# Fitting a nanobody to a Bacteroides GIY-YIG domain

A protein surface that mixes exposed backbone, nonpolar side chains and polar loops poses a threefold chemical problem. A binder must pair with the backbone, cover the nonpolar groups and avoid burying polar atoms without partners. Here the surface belonged to a GIY-YIG domain-containing protein from Bacteroides, and the binder was a 121-residue nanobody.

Target sequence: MQSPFILYGKSGKKYEFHSIYPISTLPNLKFQKDFGIIYVYLHIDSNDNIRLIYCGKDENPPKRFREHEENDKNIIGKSNFVAICHYLYLKEMENDEIDLIKGNPFEENIQHNS

Starting nanobody: QVQLVESGGGSVQAGGSLRLSCAASGVTSGIFAMGWFRQAPGKQREFVAAITVRGGSTYYADSVKGRFTITRDNAKNTMYLQMDSLKPEDTAVYYCNANANVGRLELENYWGQGTQVTVSS

Structure prediction before any mutation:
Amino acid sequence: MQSPFILYGKSGKKYEFHSIYPISTLPNLKFQKDFGIIYVYLHIDSNDNIRLIYCGKDENPPKRFREHEENDKNIIGKSNFVAICHYLYLKEMENDEIDLIKGNPFEENIQHNS
Amino acid sequence: QVQLVESGGGSVQAGGSLRLSCAASGVTSGIFAMGWFRQAPGKQREFVAAITVRGGSTYYADSVKGRFTITRDNAKNTMYLQMDSLKPEDTAVYYCNANANVGRLELENYWGQGTQVTVSS
Repeated sequence: MQSPFILYGKSGKKYEFHSIYPISTLPNLKFQKDFGIIYVYLHIDSNDNIRLIYCGKDENPPKRFREHEENDKNIIGKSNFVAICHYLYLKEMENDEIDLIKGNPFEENIQHNS
Repeated sequence: QVQLVESGGGSVQAGGSLRLSCAASGVTSGIFAMGWFRQAPGKQREFVAAITVRGGSTYYADSVKGRFTITRDNAKNTMYLQMDSLKPEDTAVYYCNANANVGRLELENYWGQGTQVTVSS
């Protein structure tokens, strides 16, 4: 059995990401339309040390992966894997994404601008 | 667990320098990276800089590249942020962060209480 990637939110809630993919394989992934996802772009080095690059959500995957590939070279260029967690309920997904972003040192989750 | 003690914050004129320190103590064996984040009033917390324990690789936000330098003293479990050419936009509470493996592919993060940096024009 493959071990999940595990993070904790600001609330202390445990998040298990059972789907972990090399970033190069994302264009080949298939998603059903009834699910949202939370995804984490990360960099895993040869010693299994992990940099957390970006956390996002997508209610219609893989839309956000395509947008990042086109528009966010800083995220793509820093990352080698994406971890994915599936959601049936969009309210829960929205709350959990906030909890993860607040609790973890994601390098590119600056808010924004505009 | 892990305790992080920050020091070195304060007030300075624009163009000045400050050096922040963050010392890690407690169960530090799993720490593989340390870094700095900052939060200005009314804004979300943003990444500033990070350094790995192994190899000493460094990473910087674009807004601070060339002005800030992160280093680490391996023997003391202490990291430093040298902040030069400070601007009023650098005014924020600066938080130290430590990343620790608590299992294979399982991370815990520890945060300091923050130290205020104020840059006057």

All structures and outcomes below were computed, and no affinity was measured. Residues are numbered sequentially along each chain, not by an antibody convention.

In the starting model, the binder's CDR3 lay along a target strand, with Leu105 and Leu107 forming backbone hydrogen bonds to the target's Ile6. CDR1 and CDR2 met the target between Asn47 and Arg51, while framework residues covered the loop around the target's Pro105. Each variant was made from, and compared with, the best design so far, called the working design.

## The CDR3 strand and its surroundings

Adding L105I to the binder was predicted to weaken binding. Leu105 in CDR3 had rested against the target's Phe5 while pairing with Ile6, but the variant could not be placed reliably. Isoleucine branches closer to the backbone, which may have suited this spot less well. Leucine was retained.

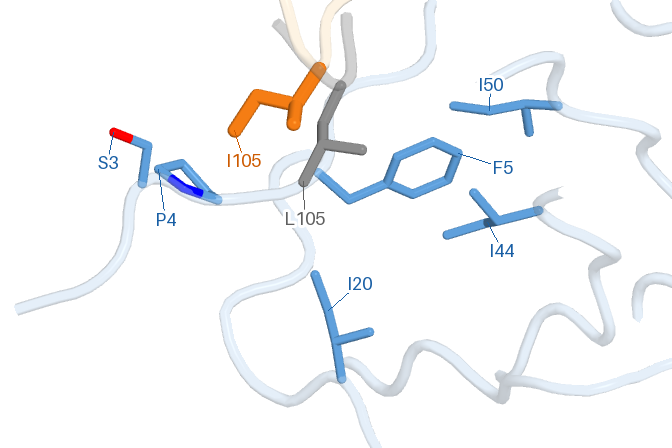
L105I near the target's Phe5, Ile44 and Ile50, with the old side chain gray, the new one orange and target residues blue. The close-ups each come from a single predicted structure, whose polar contacts are dashed; the discussion ignores those that don't recur across predictions.

The predicted affinity of the F32S and N109R variant came out behind the working design. The binder's Phe32, in CDR1, had covered the target's Asn49 and Ile50, and its Asn109, in CDR3, had hydrogen-bonded to the target's Asn104 and touched Pro105. No dependable complex emerged. Losing a ring or adding a long cation could each have been responsible, and both were discarded.

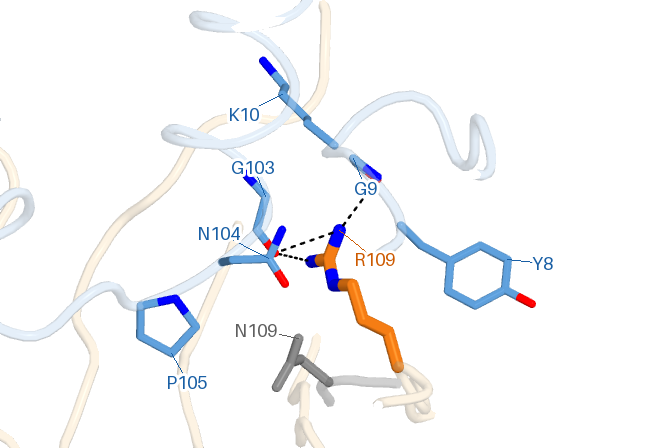
N109R beside the target's Gly103, Asn104 and Pro105.

L105W registered as a predicted improvement and entered the working design. Tryptophan kept the backbone bond to the target's Ile6 but lay against Ile44 and Ile50 instead of Phe5. Elsewhere, the binder's Arg54 gained a hydrogen bond to the backbone of the target's Asn47, and its Leu107 lost touch with the target's Leu52. The broad indole probably covered nonpolar surface that the smaller side chains could not reach.

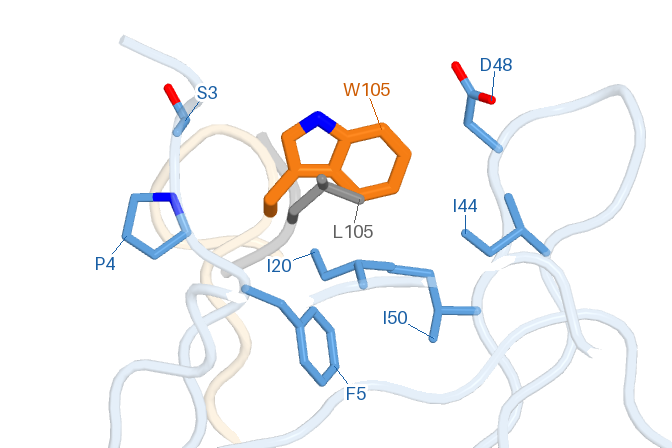
L105W among the target's Phe5, Ile44 and Ile50.

Together, G55S and W105L appeared strongly detrimental to predicted binding, and were dropped. The binder's Gly55, in CDR2, had only grazed the target's Asn47, while the reversion removed the indole from Ile44 and Ile50. The binding mode became uncertain. Because the starting design had accommodated Leu105, serine may have added a penalty, although it was never tested beside Trp105.

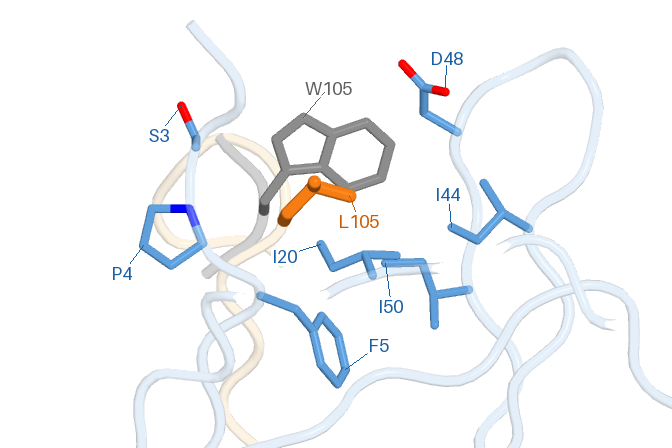
W105L near the target's Phe5, Ile44 and Ile50.

## CDR1 and the loop around the target's Pro105

With F32Y, the predicted affinity fell sharply. The binder's Phe32 had lain on the target's Asn49 and Ile50, and the tyrosine variant yielded no trustworthy arrangement. The contacts did not explain so large a response to one hydroxyl group. Phenylalanine remained in the working design.

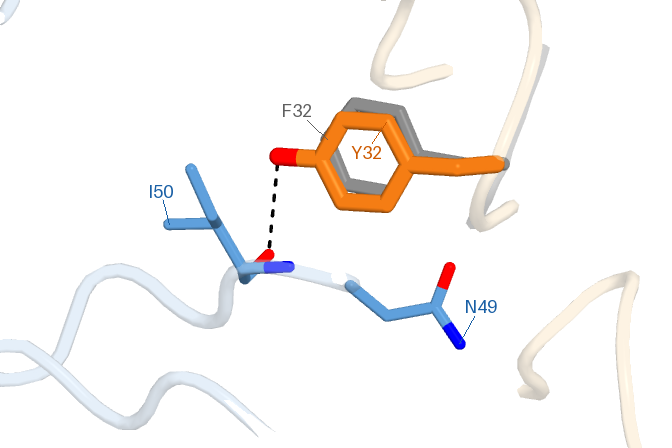
F32Y beside the target's Asn49 and Ile50.

In the model, N97K seemed to leave affinity much lower, and it was rejected. Asn97, at the base of the binder's CDR3, had sat against the target's Pro105, and the variant found no settled position. Lysine may have been too long, or too costly to strip of water, next to a nonpolar ring.

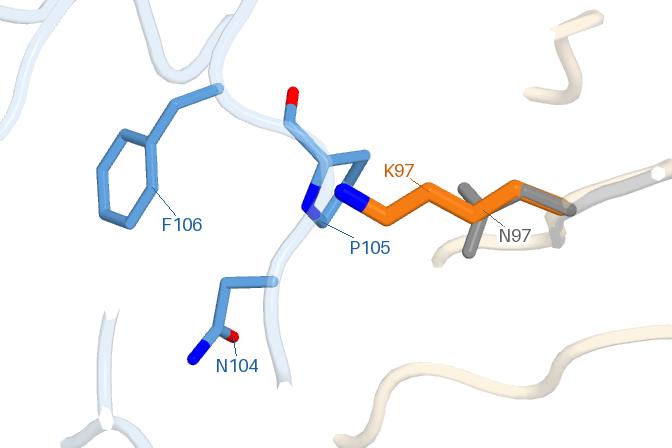
N97K near the target's Asn104, Pro105 and Phe106, with the variant laid onto the earlier design's pose.

Adding F32Y and N109S together was predicted to tighten binding, and both were carried forward. The binder's Tyr32 kept the ring contacts with the target's Asn49 and Ile50 and added a hydrogen bond to the Ile50 backbone. Its Ser109 preserved the hydrogen bond to the target's Asn104 but gave up asparagine's packing against Asn104 and Pro105.

This variant differed from the F32Y variant only by N109S, so serine made the difference when tyrosine was present. The smaller residue perhaps let the binder settle where the hydroxyl could find a partner. Whether serine would have helped alone remained unknown.

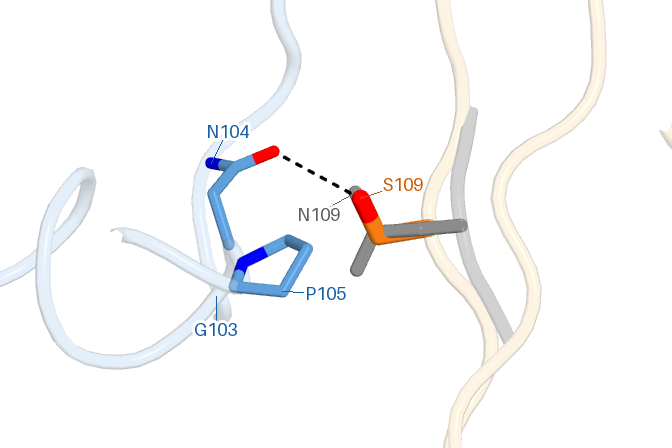
N109S beside the target's Gly103, Asn104 and Pro105.

## Polar and aromatic contacts across the CDRs

The computed affinity of the E106F variant came out far behind. Glu106 in the binder's CDR3 had packed against the target's Ile6 and Tyr8 and hydrogen-bonded to Tyr8. With phenylalanine, no credible complex was obtained. A ring can supply packing but cannot replace that side-chain hydrogen bond, a plausible reason for the loss. Glutamate stayed.

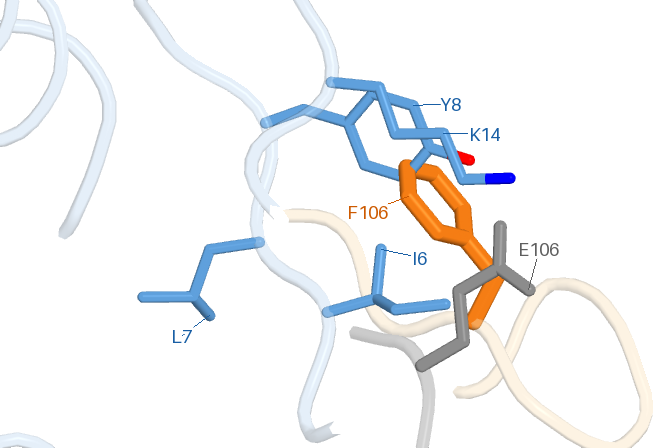
E106F near the target's Ile6, Tyr8 and Lys14, with the variant laid onto the earlier design's pose.

Y32W marked a large predicted regression and was set aside. The binder's Tyr32 had both covered the target's Asn49 and Ile50 and bonded to the Ile50 backbone, whereas the tryptophan variant could not be positioned with confidence. The indole was possibly too wide, and its hydrogen-bond donor points in a different direction.

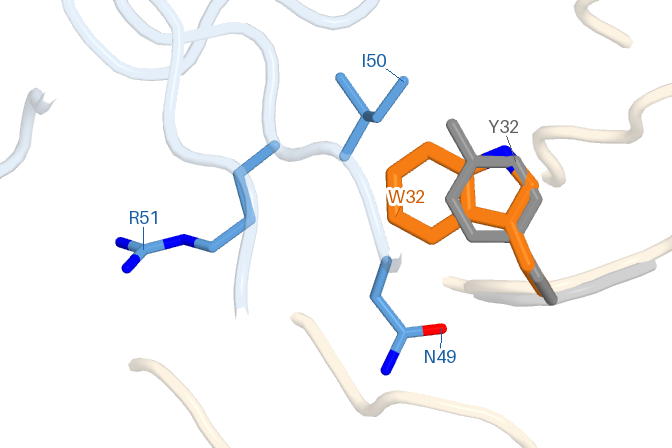
Y32W beside the target's Asn49, Ile50 and Arg51, with the variant laid onto the earlier design's pose.

The pair R54Q and N99R appeared highly detrimental in the prediction, and neither was kept. The binder's Arg54, in CDR2, had rested on the target's Asn47 and shared a backbone hydrogen bond with Asn49. Its Asn99, in CDR3, had just brushed the target's Pro105. The variant's placement was unresolved. Either shortening the first side chain or crowding the target loop with the second might have been the cause.

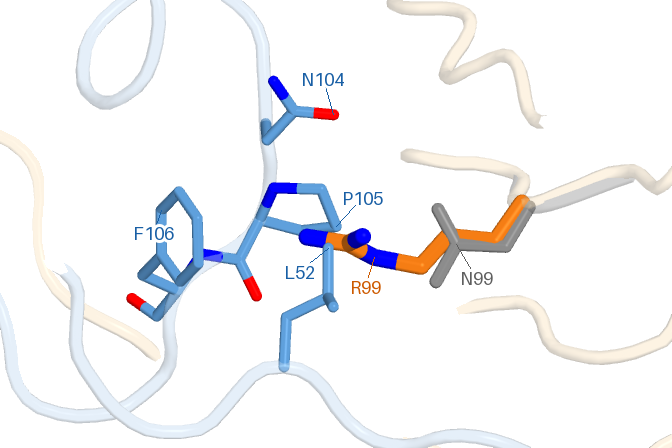
N99R near the target's Leu52, Asn104, Pro105 and Phe106, with the variant laid onto the earlier design's pose.

With Y32E, the expected affinity dropped steeply, so the binder kept Tyr32. No reliable pose replaced its ring packing and hydrogen bond at the target's Asn49 and Ile50. Glutamate probably covered Ile50 poorly, and its carboxylate cannot donate a hydrogen bond as tyrosine can.

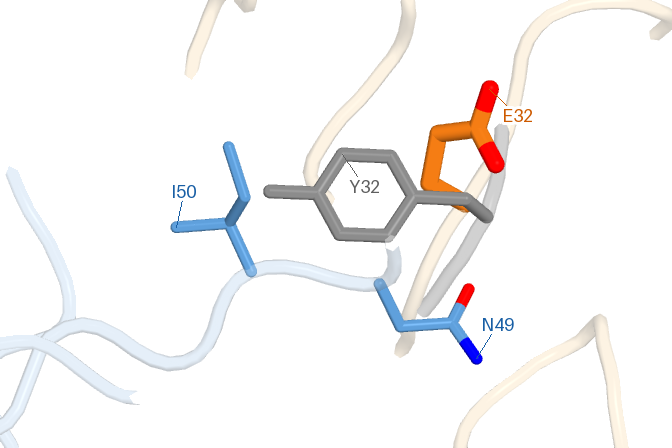
Y32E beside the target's Asn49 and Ile50, with the variant laid onto the earlier design's pose.

## The patch formed by the target's Phe5, Leu7 and Ile50

L107P seemed to leave the modelled affinity far lower. Leu107 in the binder's CDR3 had nestled against the target's Phe5, Leu7 and Ile50 while pairing with the Ile6 backbone. The variant gave no convincing complex and was discarded. Proline lacks an amide hydrogen and bends a strand, so it likely disrupted that pairing.

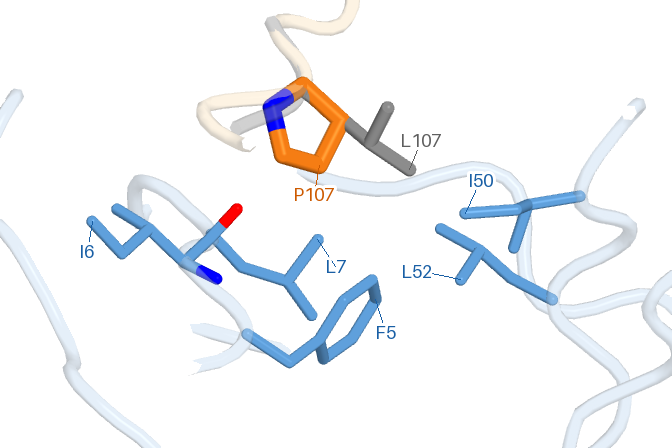
L107P near the target's Phe5, Ile6, Leu7 and Ile50, with the variant laid onto the earlier design's pose.

Adding L107S was predicted to make binding much weaker, and it too was dropped. Its binding mode could not be established. Unlike proline, serine could in principle still pair with the target's Ile6, which suggested that leucine's nonpolar bulk against Phe5, Leu7 and Ile50 also mattered.

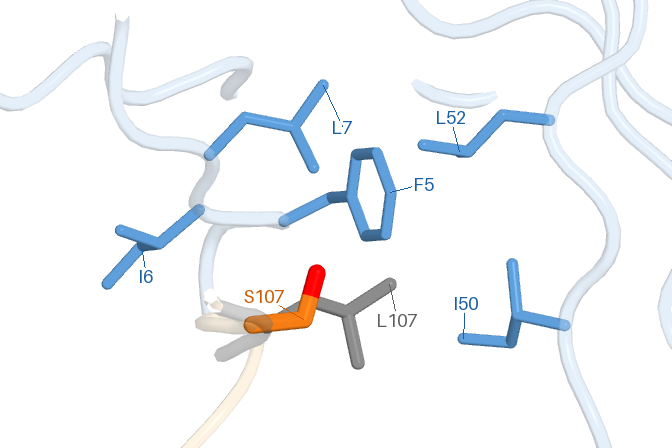
L107S near the target's Phe5, Leu7 and Ile50, with the variant laid onto the earlier design's pose.

The predicted affinity of the L107I variant came out ahead, and it became the working design. Isoleucine touched the same target residues, Phe5, Leu7 and Ile50, and kept the backbone bond to Ile6, so the contacts alone did not explain the gain. Its preference for extended strands may have helped, though the same exchange had been unfavorable at binder position 105.

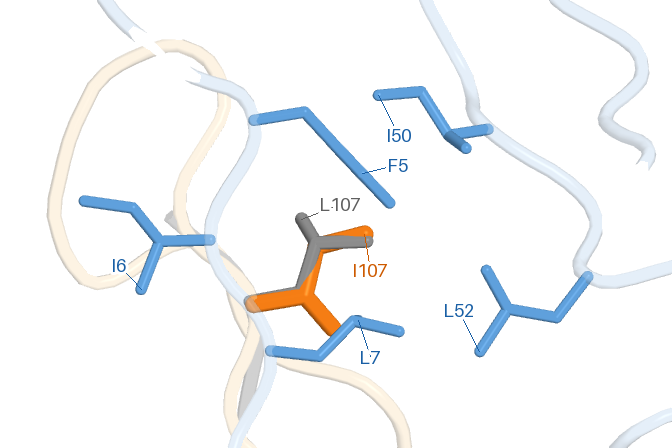
L107I among the target's Phe5, Ile6, Leu7 and Ile50.

## CDR2 and the target's Arg51

Y59F combined with N99D amounted to a large predicted regression, and both were rejected. The binder's Tyr59, in CDR2, had lain against the target's Arg51, and its Asn99 against Pro105. The variant docked differently, with Phe59 on the target's Tyr21 and Pro22, and Asp99 hydrogen-bonded to the target's Ser24. These new contacts belonged to a less favorable pose, and the shift could not be assigned to either substitution.

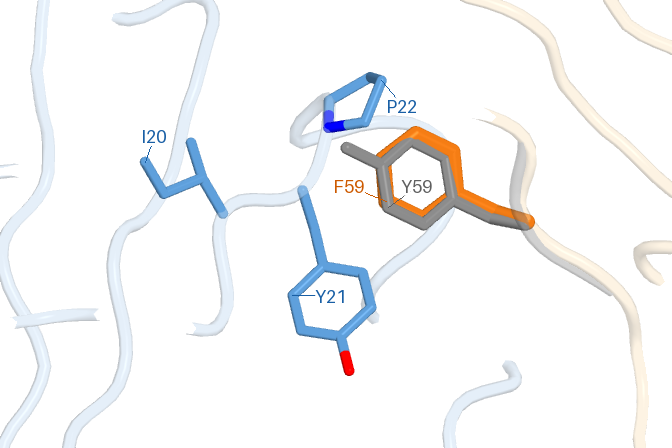
Y59F near the target's Ile20, Tyr21 and Pro22, with the old binder laid onto the new pose.

Y59L appeared very detrimental to predicted binding, so tyrosine stayed. Leucine only skimmed the target's Arg51, Lys78 and Glu107. The binder's Thr52 also lost contact with the target's Asn49, and its Arg54 lost both the Asn47 contact and the bond to Asn49. A flat aromatic ring suits arginine, and this one probably steadied the rest of CDR2.

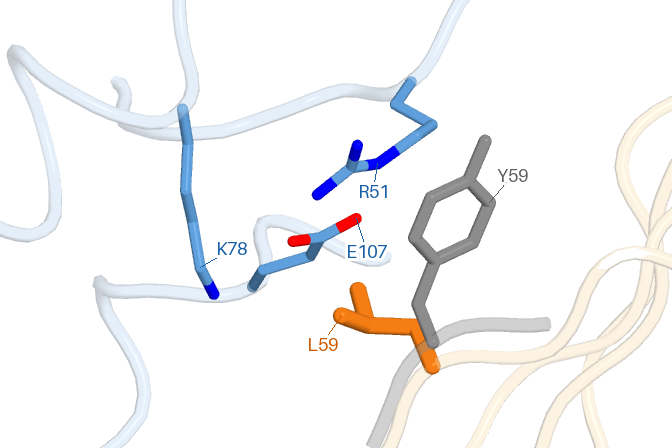
Y59L near the target's Arg51, Lys78 and Glu107.

## What the predictions favored

The best design carried F32Y, L105W, L107I and N109S. It had a confidently modelled interface and was predicted to bind far better than the starting nanobody.

Final sequence: QVQLVESGGGSVQAGGSLRLSCAASGVTSGIYAMGWFRQAPGKQREFVAAITVRGGSTYYADSVKGRFTITRDNAKNTMYLQMDSLKPEDTAVYYCNANANVGRWEIESYWGQGTQVTVSS

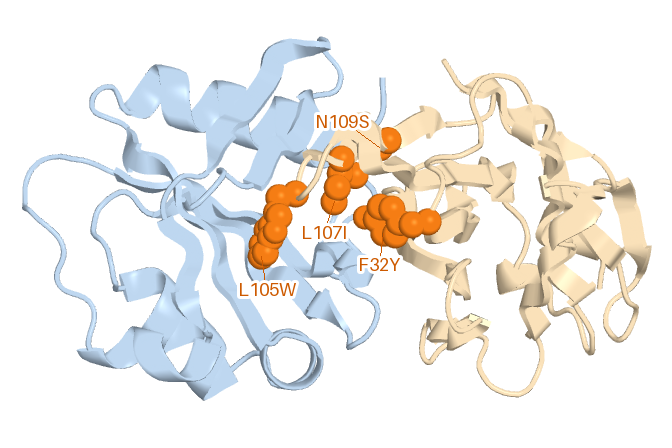
The final complex, with the target pale blue, the binder pale orange and the side chains that differ from the start as orange spheres.

The predictions favored a CDR3 strand paired with the target's Ile6 and carrying nonpolar side chains: tryptophan at binder position 105 for the target's Ile44 and Ile50, and isoleucine at 107 for Phe5, Leu7 and Ile50. Between them, the binder's Glu106 supplied a polar partner for the target's Tyr8. Tyrosine at binder position 32 was favored when accompanied by the small Ser109, and Tyr59 suited the target's Arg51. The binder's Phe37, Asn97 and Trp111 covered the target's Pro105, although only Asn97 was varied.

The predictions disfavored isoleucine at binder position 105, proline or serine at 107, phenylalanine at 106, tryptophan or glutamate at 32, and leucine at 59. They also argued against long cations beside the target's Pro105 loop, although only lysine at binder position 97 was tested on its own.